# Nanobody swaps against a Helicobacter HMA2 domain-containing protein

Target, the HMA2 domain-containing protein: MKQITKEDIKNYKITSDDLRFISKYFSIIHHSKGRIRLRVSLSLKGAISDSQINIDSILETIKSIPAILEFKFNKLIGSITILYDNNILHSNFWDEWINGENLEKIADIINEFKKEI

Starting nanobody, numbered sequentially along its chain: QVQLQESGGGLVQAGGSLRLSCAASGSSISNINVGWYRQAPGKQRELVAHSLNKGKTDYADSVKGRFTISRDNAKNTVYLQMNSLKPEDTAVYYCNAELYRDGEEIELYWGQGTQVTVSS

Modelled complex:
């Protein structure tokens, strides 16, 4: 797996197509303010192979957002738990993204946070 | 507390079918995520199929088109219909339930497992 640097993250621009790909293969298990749990589709690995999506850059960019406090992956059940600062990143950010809504706005939000790296 | 009891495993010839059942108690399955996992000797337990509380299902590529997860909410029971079985499907199959609460760790509940053996 390629190592992703801070400079790689700064230079990678998240697009609405990146976010739409994620919304197809990730679903909300449970969401409360400041804590979201996502299920990773069993089809994700094959979908990555068939696409031009740079999943590693997307994931490292999300992890780099200052509002993201913890990011845990449970490989056994295929789930991701994200703790985030709801005062900085409103819970609607996740709901809209995963439901495939307002993705250009969501991308703008993510790309704006990258300027603070 | 959620309790899970599997049944329906056994010996079957390749190409055959089995239906696994998982009776749940202690919580309604309509409100929780459920799934089937399997573990072959010397291998890690792997997710085979899951059904989210809102009805969305997903399957491992190796079983897609052959296996079907379903629920009977009135009987509080989860099923795994397994068709076109292959020797590679030989494993212990486990029913799983996932309970999520605000501010708490995910709670995982497992059945005891049921053996499925597919002979060639």
């Amino acid at each position: 797996m390629k190592q992703i640097t801070k400079e790689d993250i700064k230079n990678y621009k998240i697009t609405s197509d990146d976010l739409r790909f994620i919304s197809k293969y990730f679903s909300i298990i449970h969401h409360s303010k400041g804590r979201i749990r996502l299920r990773v589709s069993l089809s994700l690995k094959g979908a990555i192979s068939d696409s031009q999506i740079n999943i590693d850059s997307i994931l490292e960019t999300i992890k780099s957002i200052p509002a993201i406090l913890e990011f845990k992956f449970n490989k056994l059940i295929g789930s991701i738990t994200i703790l985030y600062d709801n005062n900085i990143l409103h819970s609607n950010f996740w709901d809209e993204w995963i439901n495939g809504e307002n993705l250009e706005k969501i991308a703008d939000i993510i790309n704006e946070f990258k300027k603070e790296i | 507390q959620v309790q899970l009891q599997e049944s329906g495993g056994g010996l079957v010839q390749a190409g055959g079918s089995l239906r696994l059942s998982c009776a749940a108690s202690g919580s309604s399955i309509s409100n929780i995520n459920v799934g089937w996992y399997r573990q072959a000797p010397g291998k890690q337990r792997e997710l085979v199929a899951h059904s989210l509380n809102k009805g969305k299902t997903d399957y491992a590529d190796s079983v897609k088109g052959r296996f079907t997860i379903s629920r009977d909410n009135a009987k509080n029971t989860v099923y795994l219909q397994m068709n076109s079985l292959k020797p590679e499907d030989t494993a212990v199959y486990y029913c799983n339930a996932e309970l999520y609460r605000d501010g708490e760790e995910i709670e995982l509940y497992w059945g005891q497992g049921t053996q499925v053996t597919v002979s060639s």

All structures and binding effects here are predictions from computer-modelled interfaces, not measurements.

## Step 1: E105D

The binder's Glu105, in CDR3, only grazes the target's Arg35 and Arg37. What does a shorter acid do?

Prediction: Binding is predicted to stay level, so the starting sequence remains the working design. Asp105 forms a salt bridge with target Arg35, but binder Glu104 loses its backbone hydrogen bond to Arg37, perhaps cancelling the gain.

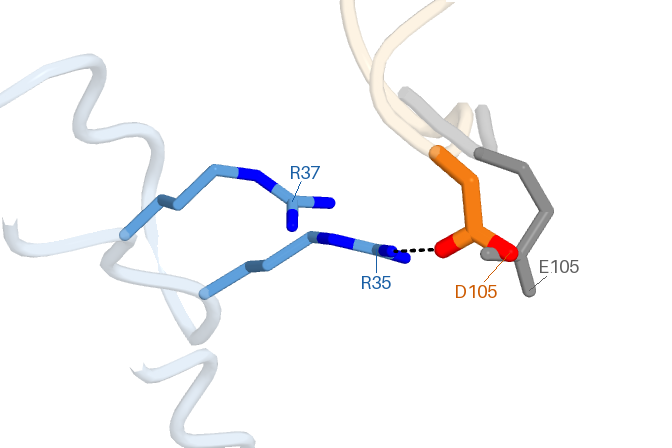
E105D near target Arg35 and Arg37, with the old side chain gray, the new one orange and target residues blue. Dashes in these pictures mark polar contacts in a single prediction; the description keeps to bonds found in a majority of the models.

## Step 2: N33G

Asn33, in CDR1, brushes the target's Ile29 and Arg39. What if its side chain goes?

Prediction: The swap is predicted to boost binding and joins the working design. Gly33 makes no lasting target contact, so the benefit may come from extra room or backbone freedom.

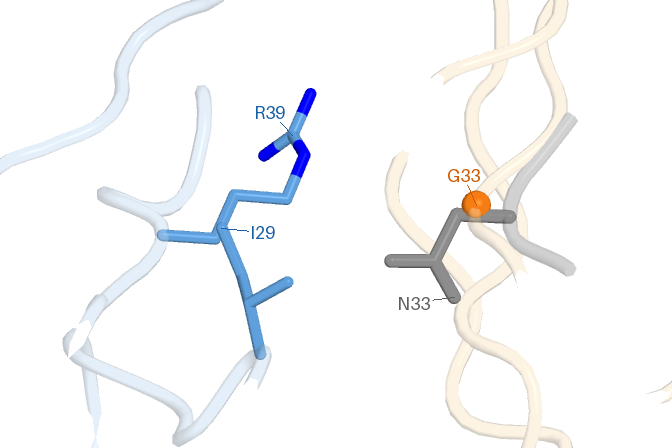
N33G near target Ile29 and Arg39.

## Step 3: E105D

The binder's Glu105 now forms a salt bridge with the target's Lys72. Does shortening it matter here?

Prediction: Modelled binding holds steady, and Glu105 stays. Asp105 pairs with target Arg35 instead, apparently an even trade of positive partners.

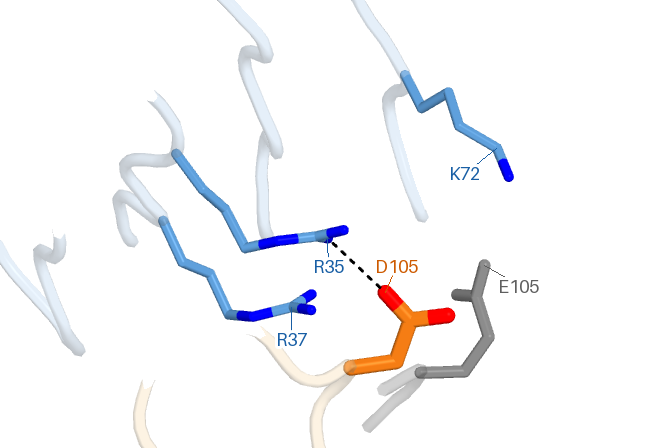
E105D with target Arg35, Arg37 and Lys72.

## Step 4: Y59N

Tyr59, in CDR2, lightly touches the target's Leu42. How does a small amide fare?

Prediction: Asn59 is predicted to diminish binding and is dropped. It grazes target Leu42 and Ser43, contacts that do not explain the loss.

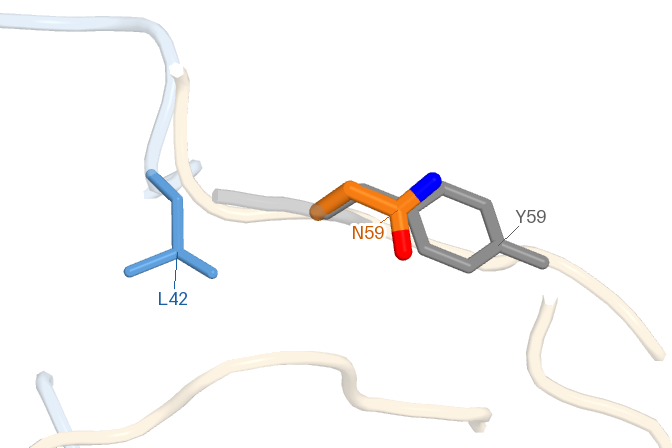
Y59N beside target Leu42.

## Step 5: L52K/K56S/D58N

In CDR2, Leu52 skims the target's Ser27, Ile28, Ile29 and Arg39, and Lys56 hydrogen-bonds to Ser27. Asp58 forms a salt bridge with target Arg39, and both nestles against and hydrogen-bonds to Ser41 and Leu42. What happens when all three change?

Prediction: The set is predicted to diminish binding greatly and is discarded. No reliable binding pose emerges. Removing an acid and adding a lysine near target Arg39 may be unfavorable, but no single swap can be blamed.

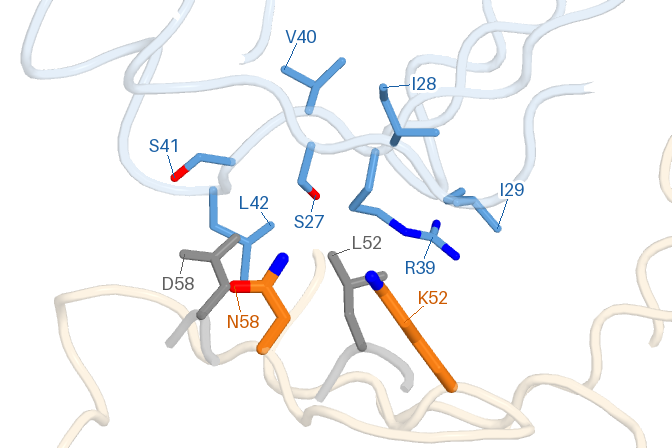
D58N and L52K with target Ser27 to Ile29 and Arg39 to Leu42.

## Step 6: E105F

Can an aromatic ring replace the binder's Glu105, which pairs with the target's Lys72?

Prediction: Phe105 is predicted to diminish binding sharply, so Glu105 stays. The model finds no convincing pose. Since either acid is tolerated, this positively charged patch probably prefers a negative partner to a bulky hydrophobic one.

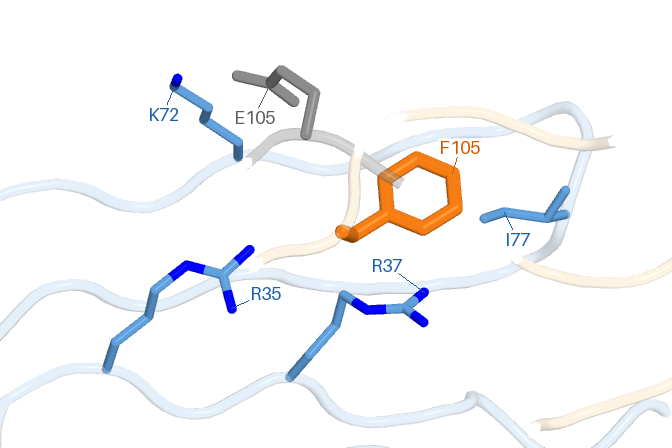
E105F with target Arg35, Arg37, Lys72 and Ile77.

## Step 7: L52D/E104P/I106P

The binder's Leu52 skims the target's Ser27 to Ile29 and Arg39. In CDR3, Glu104 makes a backbone hydrogen bond to target Arg37, and Ile106 rests on Arg37 and Ile77. What do an acid and two prolines bring?

Prediction: Together they are predicted to boost binding, and all enter the working design. Asp52 has no steady contact, Pro104's backbone bonds to target Thr81, and Pro106 rests on Ile77. Binder Arg101 gains a backbone hydrogen bond to Arg37, and Asp102 gains both a backbone bond and a salt bridge to Arg35, while Tyr100 leaves target His30. The prolines may stiffen CDR3 in a useful shape, though no swap is tested alone.

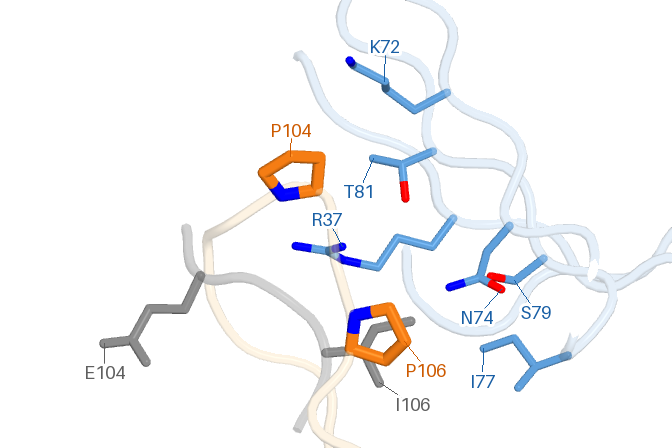
I106P and E104P with target Arg37, Lys72, Asn74, Ile77, Ser79 and Thr81.

## Step 8: Y59S

The binder's Tyr59 still grazes the target's Leu42. What about serine?

Prediction: No real change in binding is expected, and Tyr59 stays. Ser59 brushes target Leu42 and Ser43 as asparagine did, so losing the ring is unlikely to explain step 4 by itself.

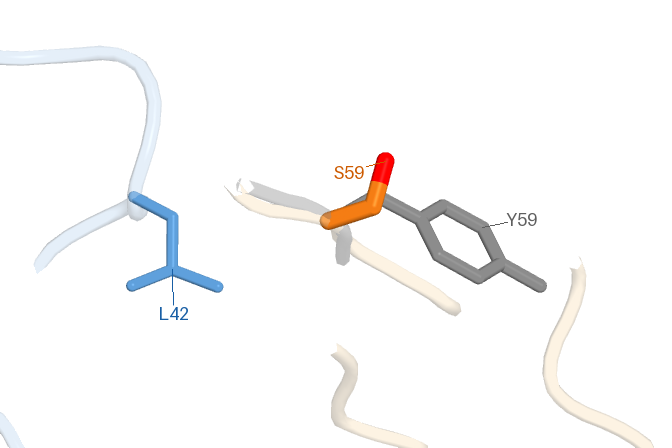
Y59S beside target Leu42.

## Step 9: K54Y/Y59R/R101E

In CDR2, Lys54 has no steady contact and Tyr59 grazes the target's Leu42. In CDR3, Arg101's backbone hydrogen-bonds to target Arg37. How does this combination fare?

Prediction: It is predicted to diminish binding and is set aside. Tyr54 only brushes target Ile28 and Ile29, Arg59 Leu42, and Glu101 Arg35. Binder positions 101 and 103 lose their backbone bonds to Arg37, a plausible cause that cannot be pinned on one swap.

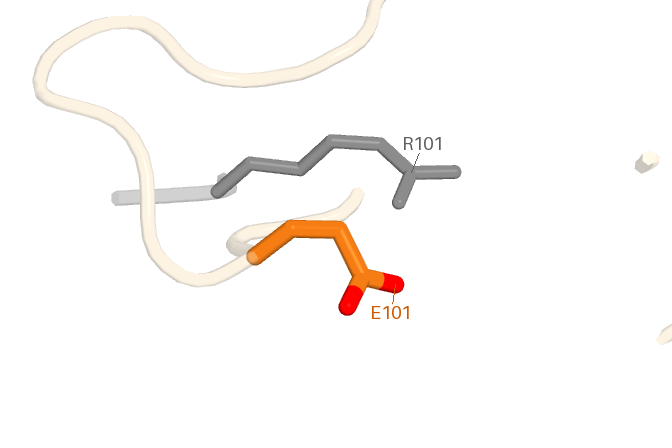
R101E, with no target residue close enough to draw.

## Step 10: L108F

Leu108, in CDR3, lies against the target's Ile77. What does a larger hydrophobic side chain do?

Prediction: Computed binding is about the same, so Leu108 stays. Phe108 also covers Ile77, suggesting that either residue suffices. New contacts from binder Arg45, Gly103 and Pro106 to target Leu76, Arg35 and Arg37, respectively, bring no net gain.

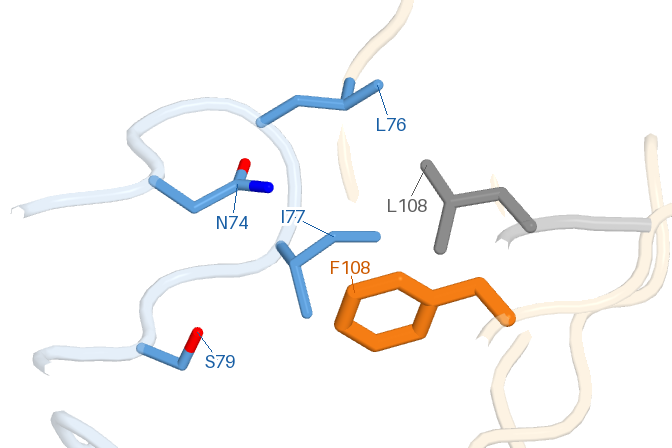
L108F with target Asn74, Leu76, Ile77 and Ser79.

## Step 11: Y59F

Does the binder's Tyr59, at the edge of the target's Leu42, need its hydroxyl?

Prediction: Binding is predicted to be unaffected, and the working design stands. Phe59 keeps the same light touch, so the hydroxyl seems dispensable.

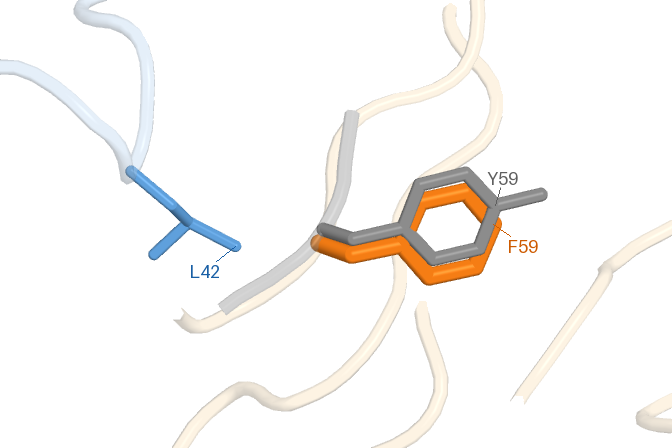
Y59F beside target Leu42.

## Step 12: D102R

Asp102, in CDR3, holds the target's Arg35 through a salt bridge and a backbone hydrogen bond. What follows from reversing its charge?

Prediction: Predicted binding hardly moves, and Asp102 stays. Arg102 loses the salt bridge but keeps the backbone bond, which may matter more in this pose.

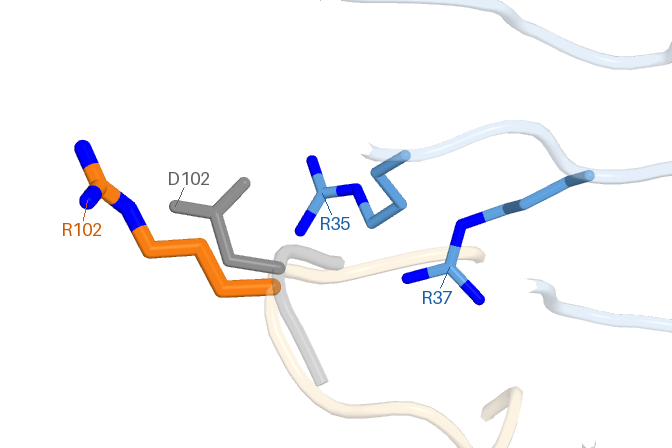
D102R with target Arg35 and Arg37.

## Step 13: H50W

His50, in CDR2, lies against the target's Arg39 and hydrogen-bonds to it. How does a larger ring fare?

Prediction: Trp50 is predicted to diminish binding severely and is rejected. It still contacts Arg39, but without the hydrogen bond. Its bulk may displace CDR3: binder Tyr100 and Arg101 release target Arg37, and Asp102 loses its backbone bond to Arg35, although Glu98 and Pro106 gain contacts with Arg37.

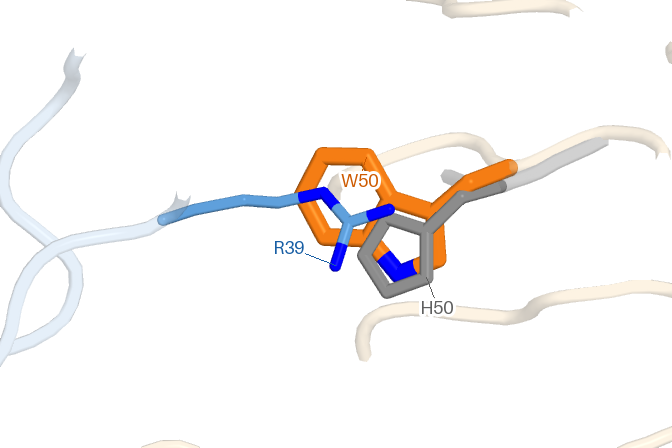
H50W against target Arg39.

## Step 14: I32L

Ile32, in CDR1, makes no steady contact with the target. What does its isomer do?

Prediction: Leu32 is predicted to boost binding and is carried forward. It has no steady contact either, so it probably acts by repositioning CDR3. Binder Glu98 now rests on target Ile29, and Asp102 leans on His30 and bonds to it through the backbone. Tyr100 and Arg101 release Arg37, and Asp102 loses its backbone bond to Arg35.

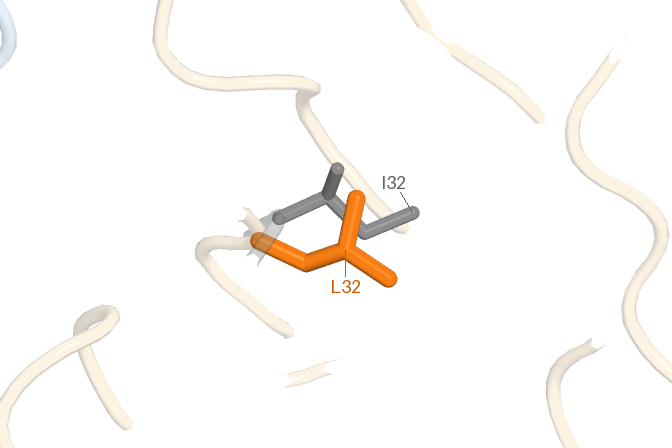
I32L, with no target residue close enough to draw.

## Step 15: Y59F

With Leu32 in place, the binder's Tyr59 still grazes the target's Leu42. Does removing the hydroxyl matter now?

Prediction: Again, modelled binding is essentially unchanged, and Tyr59 stays. Phe59 remains at the fringe of Leu42, where it probably contributes little.

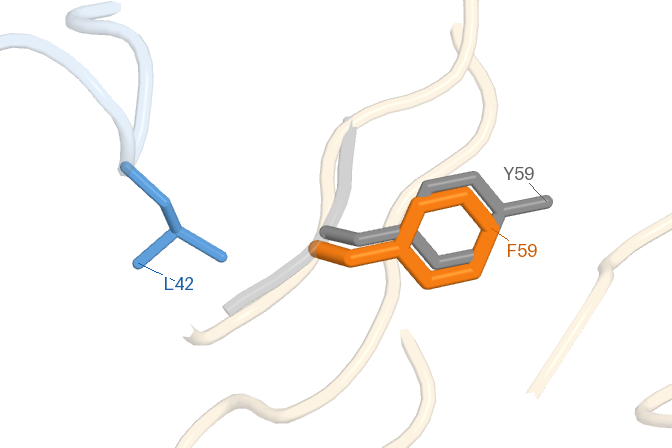
Y59F near target Leu42.

## Step 16: L108A

The binder's Leu108 covers the target's Ile77. What if it shrinks to a methyl group?

Prediction: The swap is predicted to diminish binding greatly, so Leu108 stays. Ala108 scarcely reaches Ile77. Binder Tyr37 and Arg45 gain contacts with target Ile77 and Leu76, respectively, but Asp58 releases Arg39 and Glu98 leaves Ile29. As phenylalanine is tolerated, hydrophobic bulk here probably keeps the binder seated.

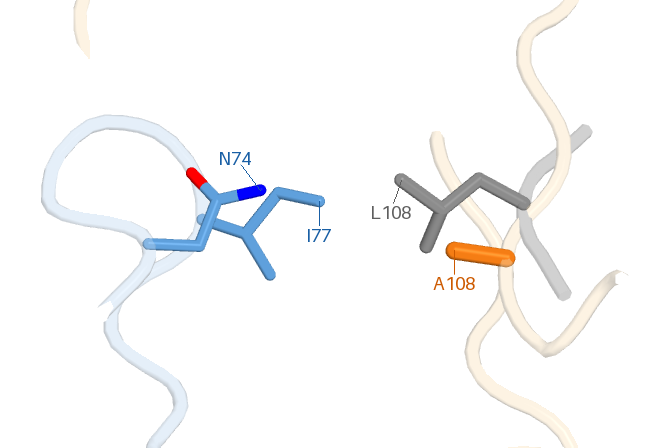
L108A with target Asn74 and Ile77.

## Step 17: D102R

The binder's Asp102 now leans on the target's His30 with a backbone hydrogen bond, hydrogen-bonds to Ser32 and forms a salt bridge with Arg35. What does charge reversal do in this setting?

Prediction: This time it is predicted to diminish binding, and Asp102 stays. Arg102 makes only a backbone bond to Arg35. CDR3 rearranges: Tyr100 and Arg101 regain target Arg37, Glu98 moves from Ile29 to Ile77, and Gly103 and Pro106 release Arg35 and Arg37, respectively. Asp102 has more contacts to lose than in step 12, which may explain the difference.

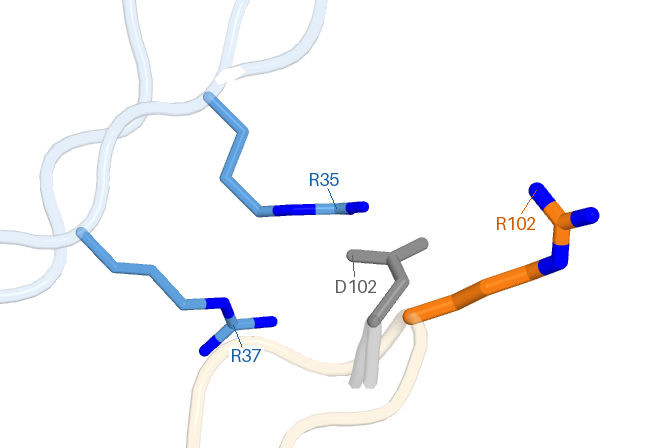
D102R with target Arg35 and Arg37, the old binder laid onto the new pose.

## The resulting design

The best design carries I32L/N33G/L52D/E104P/I106P and is predicted to bind far better than the start, with a confidently modelled interface.

Its sequence: QVQLQESGGGLVQAGGSLRLSCAASGSSISNLGVGWYRQAPGKQRELVAHSDNKGKTDYADSVKGRFTISRDNAKNTVYLQMNSLKPEDTAVYYCNAELYRDGPEPELYWGQGTQVTVSS

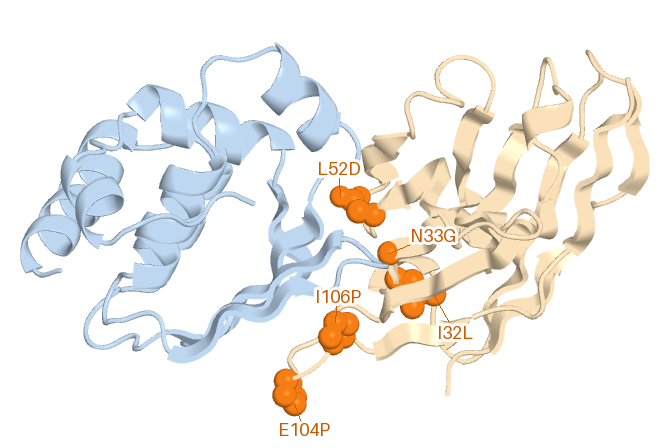
The whole complex, with the target pale blue, the binder pale orange and side chains that differ from the start as orange spheres.

## What this target wants

The predictions favor acids facing the target's basic strands: binder Asp58 at Arg39, Asp102 at Arg35, and Glu105 at Lys72, though Asp105 serves equally well. They also favor a compact hydrogen-bonding ring, His50, against target Arg39.

Hydrophobic contacts complete the modelled interface. Binder position 108 needs a sizeable side chain, leucine or phenylalanine, on target Ile77. Framework Tyr37 and Trp110 cover target Leu76, Leu47 meets Leu42, and CDR3's Glu98 and Tyr100 rest on Ile29.

Loop shape appears to matter too. Leu32 and Gly33 help without steady target contact, and Pro104 and Pro106, introduced with Asp52, belong to a CDR3 whose backbone bonds to target His30, Arg35 and Arg37.

The predictions argue most strongly against Trp50, Phe105, Ala108 and L52K/K56S/D58N. They also disfavor Asn59, K54Y/Y59R/R101E and, once Leu32 is present, Arg102.